# Editing a nanobody against an HdeA/HdeB family protein

The surface this nanobody covers is a mostly helical face of an HdeA/HdeB family protein from Methylobacterium, where methionines and leucines lie among charged side chains. All structures and binding changes here are computed and scored by a model, with nothing measured in the lab.

Target: MAVFGRAPMARGLRVAPATALATVMLLLPGMRSATAADFDCVGFLRMHGLLRRASTACGFTEYNPAIVDRARICFDALGSRRGTEEVQSGVAEFERLRSTRHHDAVCAMLAAKFSMVVRP

Starting nanobody: EVQLLESGGGEVQPGGSLRLSCAASGFTFSSSFMHWYRQAPGKQREWVSTITSGGSTFYASSVKGRFTISRDNAKNTLYLQMSSLRAEDTAVYYCAKFKSENFWDDDTDYWGQGTLVTVKP

Predicted complex (target, then binder):
């Protein structure tokens, strides 16, 4: 059976910086100036957790420090408990991908698709 | 609907060569990453090779230097050129397309039906 669509909890995340902004269509009423609340920090931290785990498991040599800086902003916005939960969701997704697609294929795909975040 | 159809398998002597093809339809082939996997009798399916939409290639250590993945975007066709074949290369070979744009997704990836490669002892 082919898996299509996104898990309900994965809210619009593909490439953290770009897709996170696209997913902020979930803005709530009572809008103020564009802030960290308008940015999809949930989706961003999920992708950050996925790619950070992949960097360790795949042996990538670099991780873009701008992504780490944005992750700190998102932790401040969501709070530690919520931020940790979303990072751990990303870790779990990496492990699921490895179990269904094979470790090396997942590492090759992530290195190619997220070359602005990770380096092999 | 995504369809992947492998061909080109067969029997070959050790040291021989085969070229596998995968005819693809139902998606924009030129913008997709494409993969080869294989499954030997009694073993888990293993990754063989990947080619990106931009043409970059990756190989499992067991086949690197012997297998070459390529694509023809005009024909929507993925290839695997296998050379220096060994008994341990005997397997059903599958082409695959990942649903990589949909993380946290219940759907599985797309797979062909497979083509058998037998390297005779």
């Amino acid at each position: 059976m082919a898996v299509f669509g996104r898990a309900p909890m994965a809210r619009g995340l593909r490439v953290a910086p770009a897709t996170a902004l696209a997913t902020v269509m979930l803005l709530l009423p009572g809008m103020r100036s564009a802030t960290a609340a308008d940015f999809d920090c949930v989706g961003f931290l999920r992708m950050h957790g996925l790619l950070r785990r992949a960097s360790t498991a795949c042996g990538f040599t670099e991780y873009n420090p701008a992504i780490v800086d944005r992750a700190r902003i998102c932790f401040d916005a969501l709070g530690s408990r919520r931020g940790t939960e979303e990072v751990q969701s990303g870790v779990a997704e990496f492990e699921r991908l490895r179990s269904t697609r094979h470790h090396d294929a997942v590492c090759a795909m992530l290195a190619a698709k997220f070359s602005m975040v990770v380096r092999p | 609907e995504v369809q992947l159809l492998e061909s080109g398998g067969g029997e070959v002597q050790p040291g021989g060569s085969l070229r596998l093809s995968c005819a693809a339809s139902g998606f924009t082939f030129s913008s997709s990453f494409m993969h080869w996997y294989r499954q030997a009798p009694g073993k888990q399916r293993e990754w063989v090779s990947t080619i990106t939409s931009g043409g970059s290639t990756f190989y499992a250590s067991s086949v690197k230097g012997r297998f070459t993945i390529s694509r023809d975007n005009a024909k929507n066709t993925l290839y695997l050129q296998m050379s220096s074949l060994r008994a341990e290369d005997t397997a059903v070979y599958y082409c695959a397309k990942f649903k990589s744009e949909n993380f946290w997704d219940d759907d599985t990836d797309y797979w062909g039906q497979g083509t058998l490669v037998t390297v005779k002892p």

Numbering runs sequentially along each chain, not by an antibody scheme. Each candidate is made from, and compared with, the baseline: the best design so far.

1. Q: Binder D107, in the CDR3 loop, has no lasting contact with the target. What does D107→G do? A: Predicted affinity rises, and G107 joins the baseline. Glycine makes no lasting contact either, but the binder shifts on the target. The contacts do not explain the gain, though a more flexible or less charged loop might.

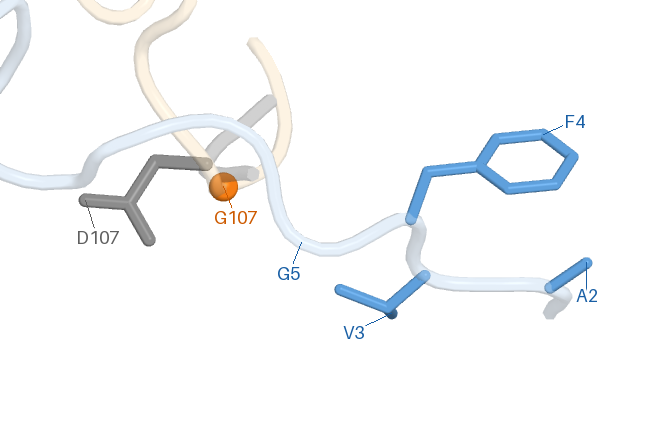
D107→G is shown with target A2, V3, F4 and G5, the old side chain in gray, the new residue in orange and the target in blue. The close-ups each come from a single predicted structure, whose polar contacts are dashed; the description keeps to bonds found in a majority of the models.

2. Q: CDR3 residue E101 just grazes target K113. What follows from reversing its charge with E101→R? A: The candidate is far inferior by the score, so E101 stays. The model cannot place the binder reliably. Repulsion between arginine and the target's lysine is one possible cause.

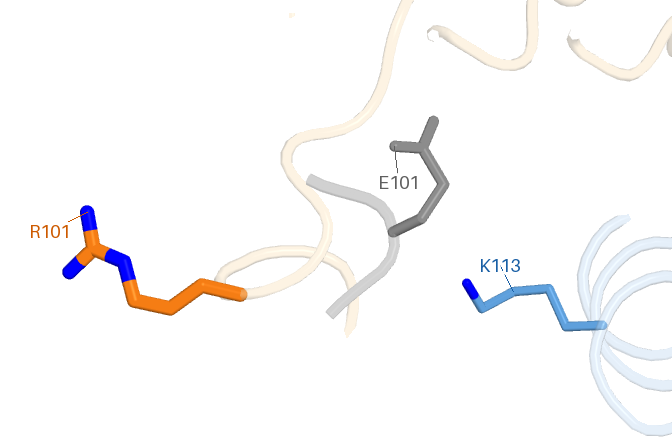
E101→R is overlaid on the baseline pose with target K113.

3. Q: In CDR3, S100 brushes target R101, while F103 nestles among target M47, L50, L97, M109, L110 and F114. How do S100→K and F103→Y fare together? A: Predicted affinity falls steeply, and neither is kept. No dependable binding arrangement emerges. Lysine may repel the target's arginine, and tyrosine's hydroxyl may suit the oily pocket poorly, but this pair cannot separate the two effects.

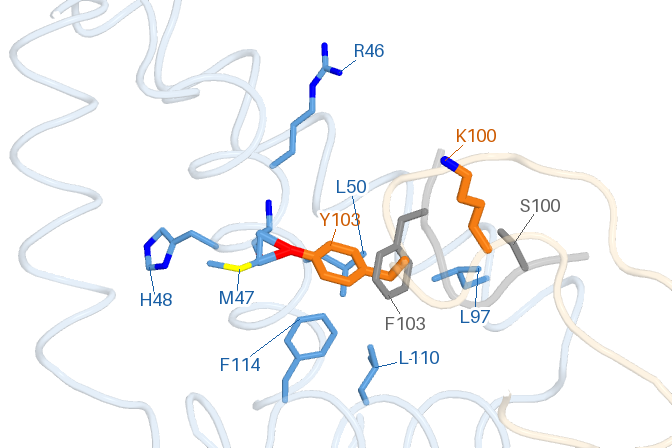
S100→K and F103→Y appear with target R46, M47, H48, L50, L97, L110 and F114.

4. Q: Next to the pocket-filling F103, binder W104 lies against target R46, M47, L50, S89, G90 and E93, with a hydrogen bond to S89 and a backbone one to E93. What about F103→W with W104→R? A: By the score this is far inferior, and the baseline stands. The binder's position becomes uncertain. Tryptophan may crowd the pocket, or arginine may be a poor substitute for a broad ring, especially near positive target R46.

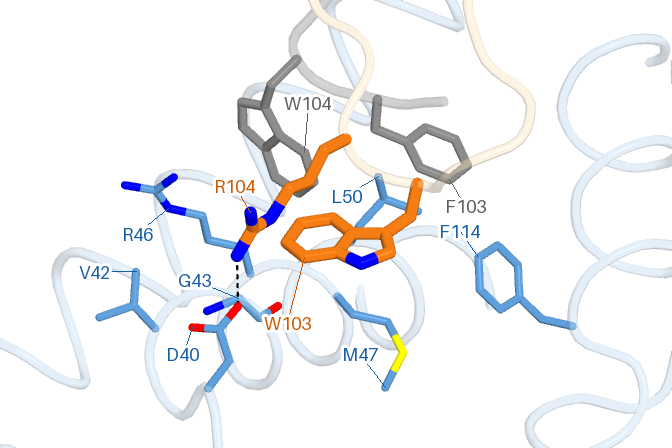
F103→W and W104→R appear with target D40, V42, G43, R46, M47, L50 and F114.

5. Q: T52 in CDR2 skims target A112, and F98 in CDR3 rests on target R101 and M109. What comes of T52→N with F98→W? A: The candidate is far superior by the score, and both edits enter the baseline. N52 has no stable contact, while W98 keeps the old partners and adds target A105. Binder E46 now meets target H102, and binder T50 and F58 reach target M109. Binder F33, F58 and F103 lose target K113, A108 and M109, respectively. The larger ring plausibly reseats the interface, although this candidate alone cannot assign the credit.

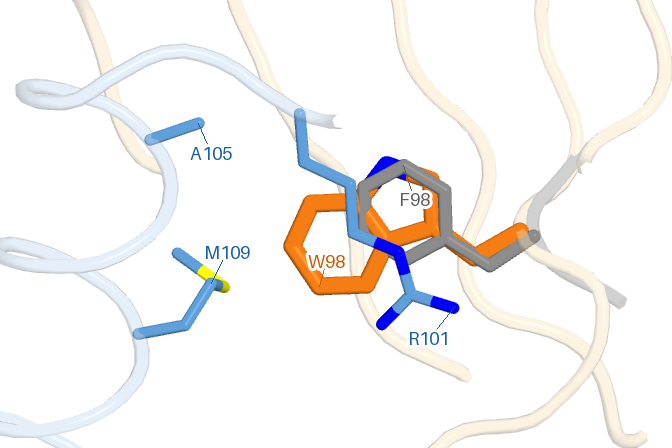
F98→W is shown with target R101, A105 and M109, the earlier binder overlaid on the new pose.

6. Q: Binder F103 now sits among target M47, L50, L97, L110 and F114. What is the effect of F103→P? A: Predicted affinity falls sharply, so F103 remains. No trustworthy pose is found. Proline removes the aromatic ring and restricts the backbone, and either could unseat CDR3.

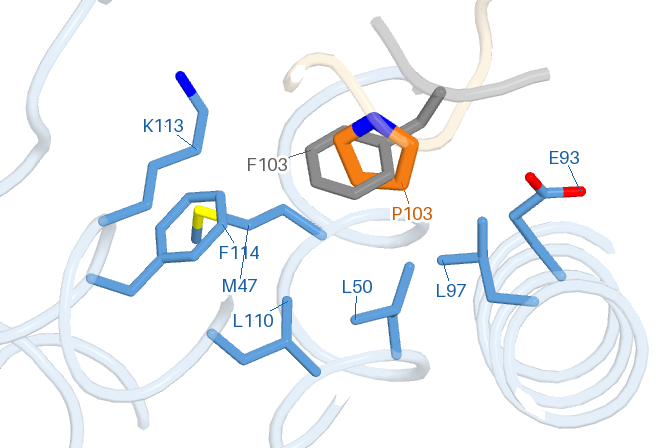
F103→P is drawn with target M47, L50, E93, L97, L110, K113 and F114.

7. Q: F58 in CDR2 leans on target M109 and A112. What does adding a hydroxyl through F58→Y do? A: Predicted affinity is essentially unchanged, and the baseline keeps F58. Tyrosine touches the same residues, suggesting that the ring does the work and the hydroxyl is simply tolerated.

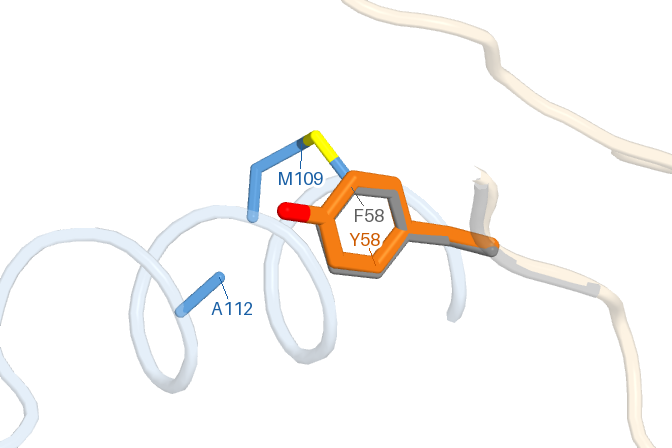
F58→Y is drawn with target M109 and A112.

8. Q: Binder F103 occupies the hydrophobic pocket around target L50, L97 and F114. How does another hydrophobic residue fare, with F103→V? A: It is far inferior by the score and is set aside. The model settles on no convincing placement. Short, branched valine probably cannot reach across the pocket, so hydrophobicity alone seems insufficient.

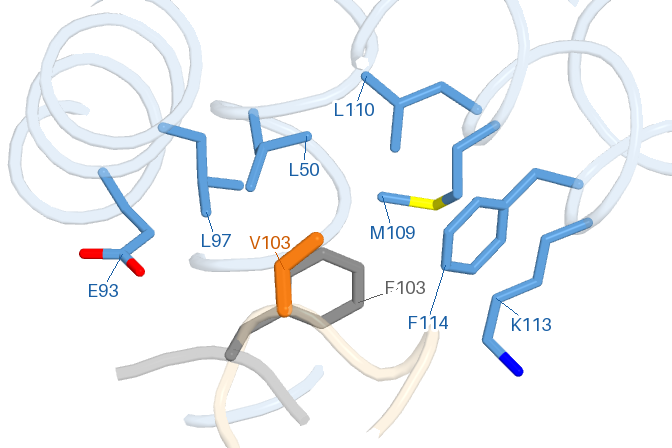
F103→V appears with target L50, E93, L97, M109, L110, K113 and F114.

9. Q: Binder W104 covers target R46, M47, L50, G90 and E93 and hydrogen-bonds to S89. What happens with W104→T? A: Predicted affinity falls, and W104 stays. Threonine only grazes target M47, and the hydrogen bonds are gone. Neighbouring binder F103 loses target M47 and L50 while gaining M109, so tryptophan appears both to cover its own patch and to position F103.

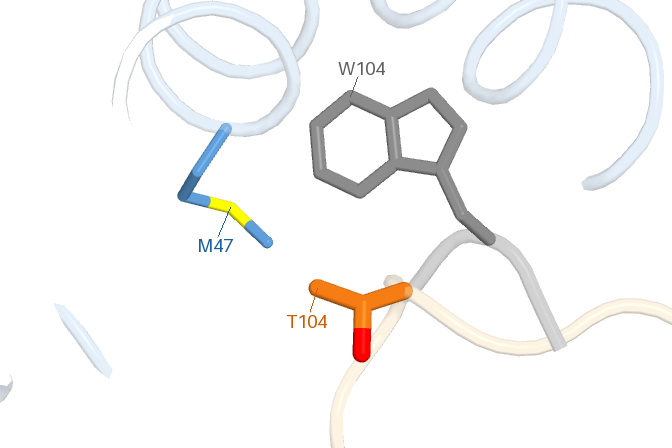
W104→T is shown with target M47, the earlier binder overlaid on the new pose.

10. Q: Binder W104 offers both a ring against the target's helices and a hydrogen bond to target S89. Glutamine can also donate hydrogen bonds, so what does W104→Q give? A: A candidate inferior by the score, which is not kept. Glutamine bonds to the backbone of target G43 and touches M47, but binder F103 again trades target M47 and L50 for M109. A new polar contact apparently cannot replace the ring's broad surface.

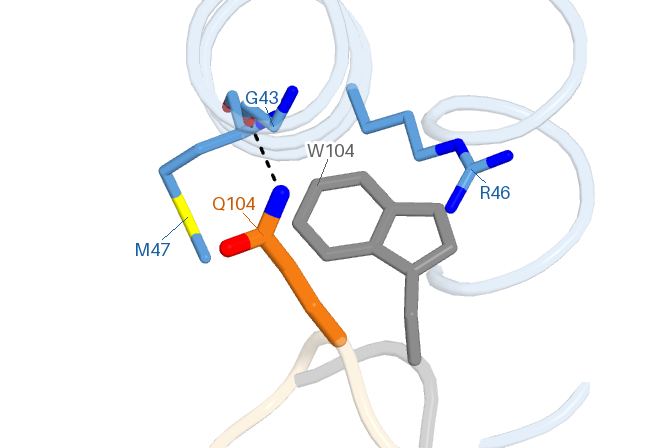
W104→Q is shown with target G43, R46 and M47, the earlier binder overlaid on the new pose.

11. Q: The ring of binder F58 lies over target M109 and A112. Where does F58→V lead? A: To a large fall in predicted affinity, so F58 is retained. Valine merely brushes target A108. Binder E46 loses target H102 and binder T50 loses target M109, although binder F103 picks up M109. Since tyrosine is tolerated, this position seems to need an aromatic ring's reach.

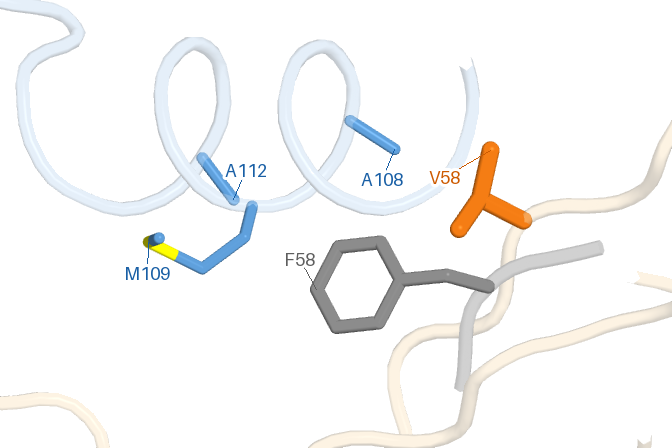
F58→V is drawn with target A108, M109 and A112.

12. Q: D109 in CDR3 lies against target R101 and forms a salt bridge with it. How does D109→F compare? A: It is far inferior by the score, and D109 stays. The complex cannot be modelled with confidence. A ring can stack on arginine, but here it probably cannot make up for the lost charge pairing.

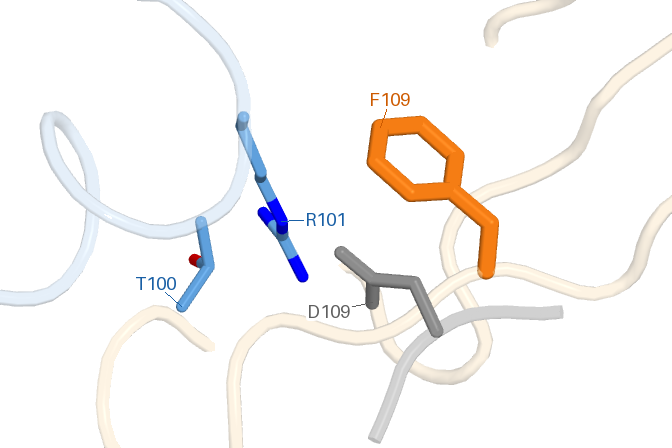
D109→F is drawn with target T100 and R101.

13. Q: T50 in CDR2 touches target M109, and binder D109 pairs with target R101. What do T50→V and D109→Y do together? A: Predicted affinity falls a long way, and both are dropped. The binder has no reliable placement. Losing the salt bridge would fit both this result and D109→F, while valine's own effect remains unknown.

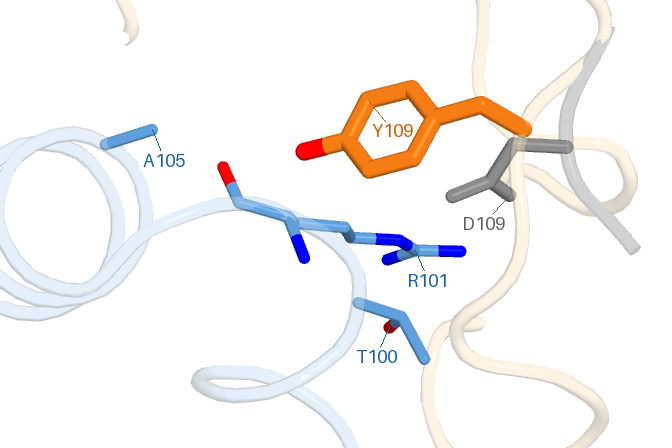
D109→Y is overlaid on the baseline pose with target T100, R101 and A105.

14. Q: In CDR3, E101 has only glancing contact with target K113, and N102 has no consistent partner. What results from E101→P with N102→T? A: The pair is far inferior by the score, leaving the baseline as it is. No clear pose emerges, and the sparse original contacts do not explain why. Proline may distort the loop leading into binder F103, but threonine could also contribute.

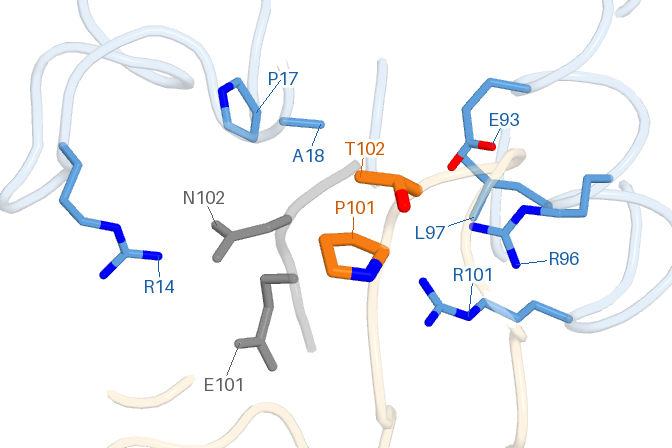
E101→P and N102→T are overlaid on the baseline pose with target R14, P17, A18, E93, R96, L97 and R101.

15. Q: Binder F103 is surrounded by target M47, L50, L97, L110 and F114. What does F103→Y do without an accompanying edit? A: Predicted affinity falls heavily, so phenylalanine stays. The added hydroxyl is enough to leave the pose in doubt. Unlike the site around binder F58, this pocket probably has no room or polar partner for it.

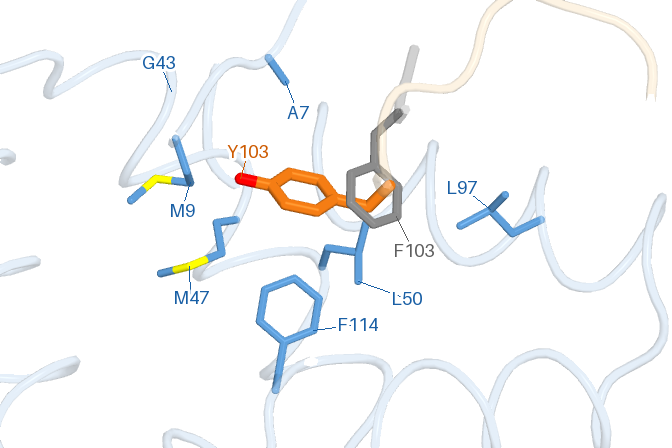
F103→Y appears with target A7, M9, G43, M47, L50, L97 and F114.

16. Q: Binder W98 spans target R101, A105 and M109. What if W98→F restores the original residue while binder N52 remains? A: The candidate is far inferior by the score, and W98 is kept. Phenylalanine touches only target R101. Binder E46 loses target H102, binder T50 and F58 lose target M109, and F58 returns to target A108. This isolates the tryptophan and suggests that it drives the gain in candidate 5 by seating the surrounding residues.

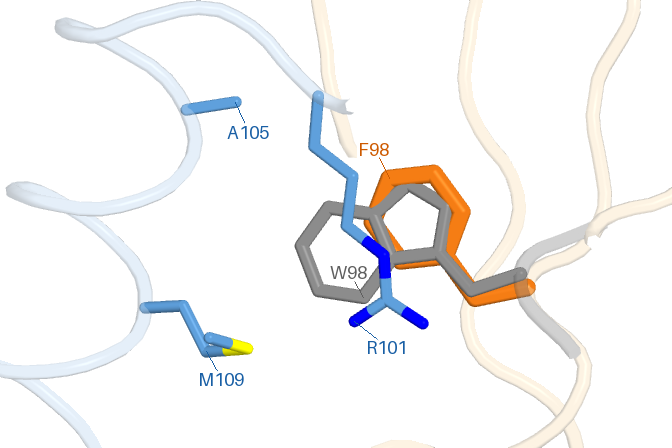
W98→F is drawn with target R101, A105 and M109.

The best design overall is candidate 5, which carries D107→G, T52→N and F98→W. It is far superior to the start by the score, and its interface is predicted with confidence.

Final nanobody: EVQLLESGGGEVQPGGSLRLSCAASGFTFSSSFMHWYRQAPGKQREWVSTINSGGSTFYASSVKGRFTISRDNAKNTLYLQMSSLRAEDTAVYYCAKWKSENFWDDGTDYWGQGTLVTVKP

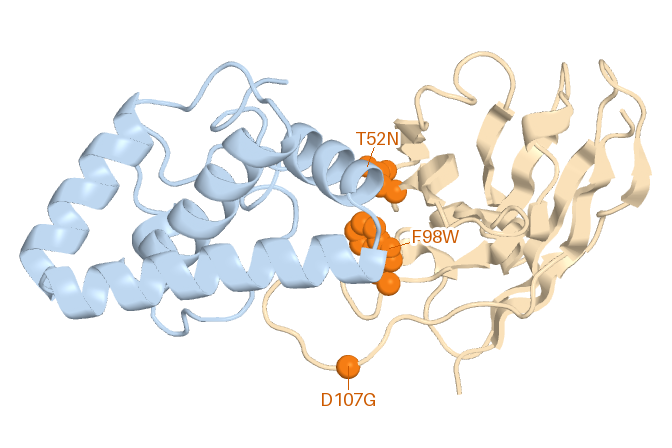
The whole final complex shows the target in pale blue and the binder in pale orange, with side chains that differ from the start as orange spheres.

What does this target want from a binder? The predictions favor aromatic side chains matched to their sites. These are phenylalanine at binder 103 for the hydrophobic pocket, tryptophan at 104 for the patch by target M47 and S89, tryptophan at 98 across target R101, A105 and M109, and phenylalanine or tyrosine at 58. They also favor aspartate at binder 109, paired with target R101, and glycine over aspartate at 107. Binder framework residues Y37, E46 and W47 complete the modelled interface around target R101 and H102, though no edit tests them.

The predictions disfavor shrinking these aromatic residues, adding a hydroxyl at binder 103, or trading the salt bridge for a ring. They also argue against arginine at binder 101 and, less certainly, proline there, even though that position has little contact with the target.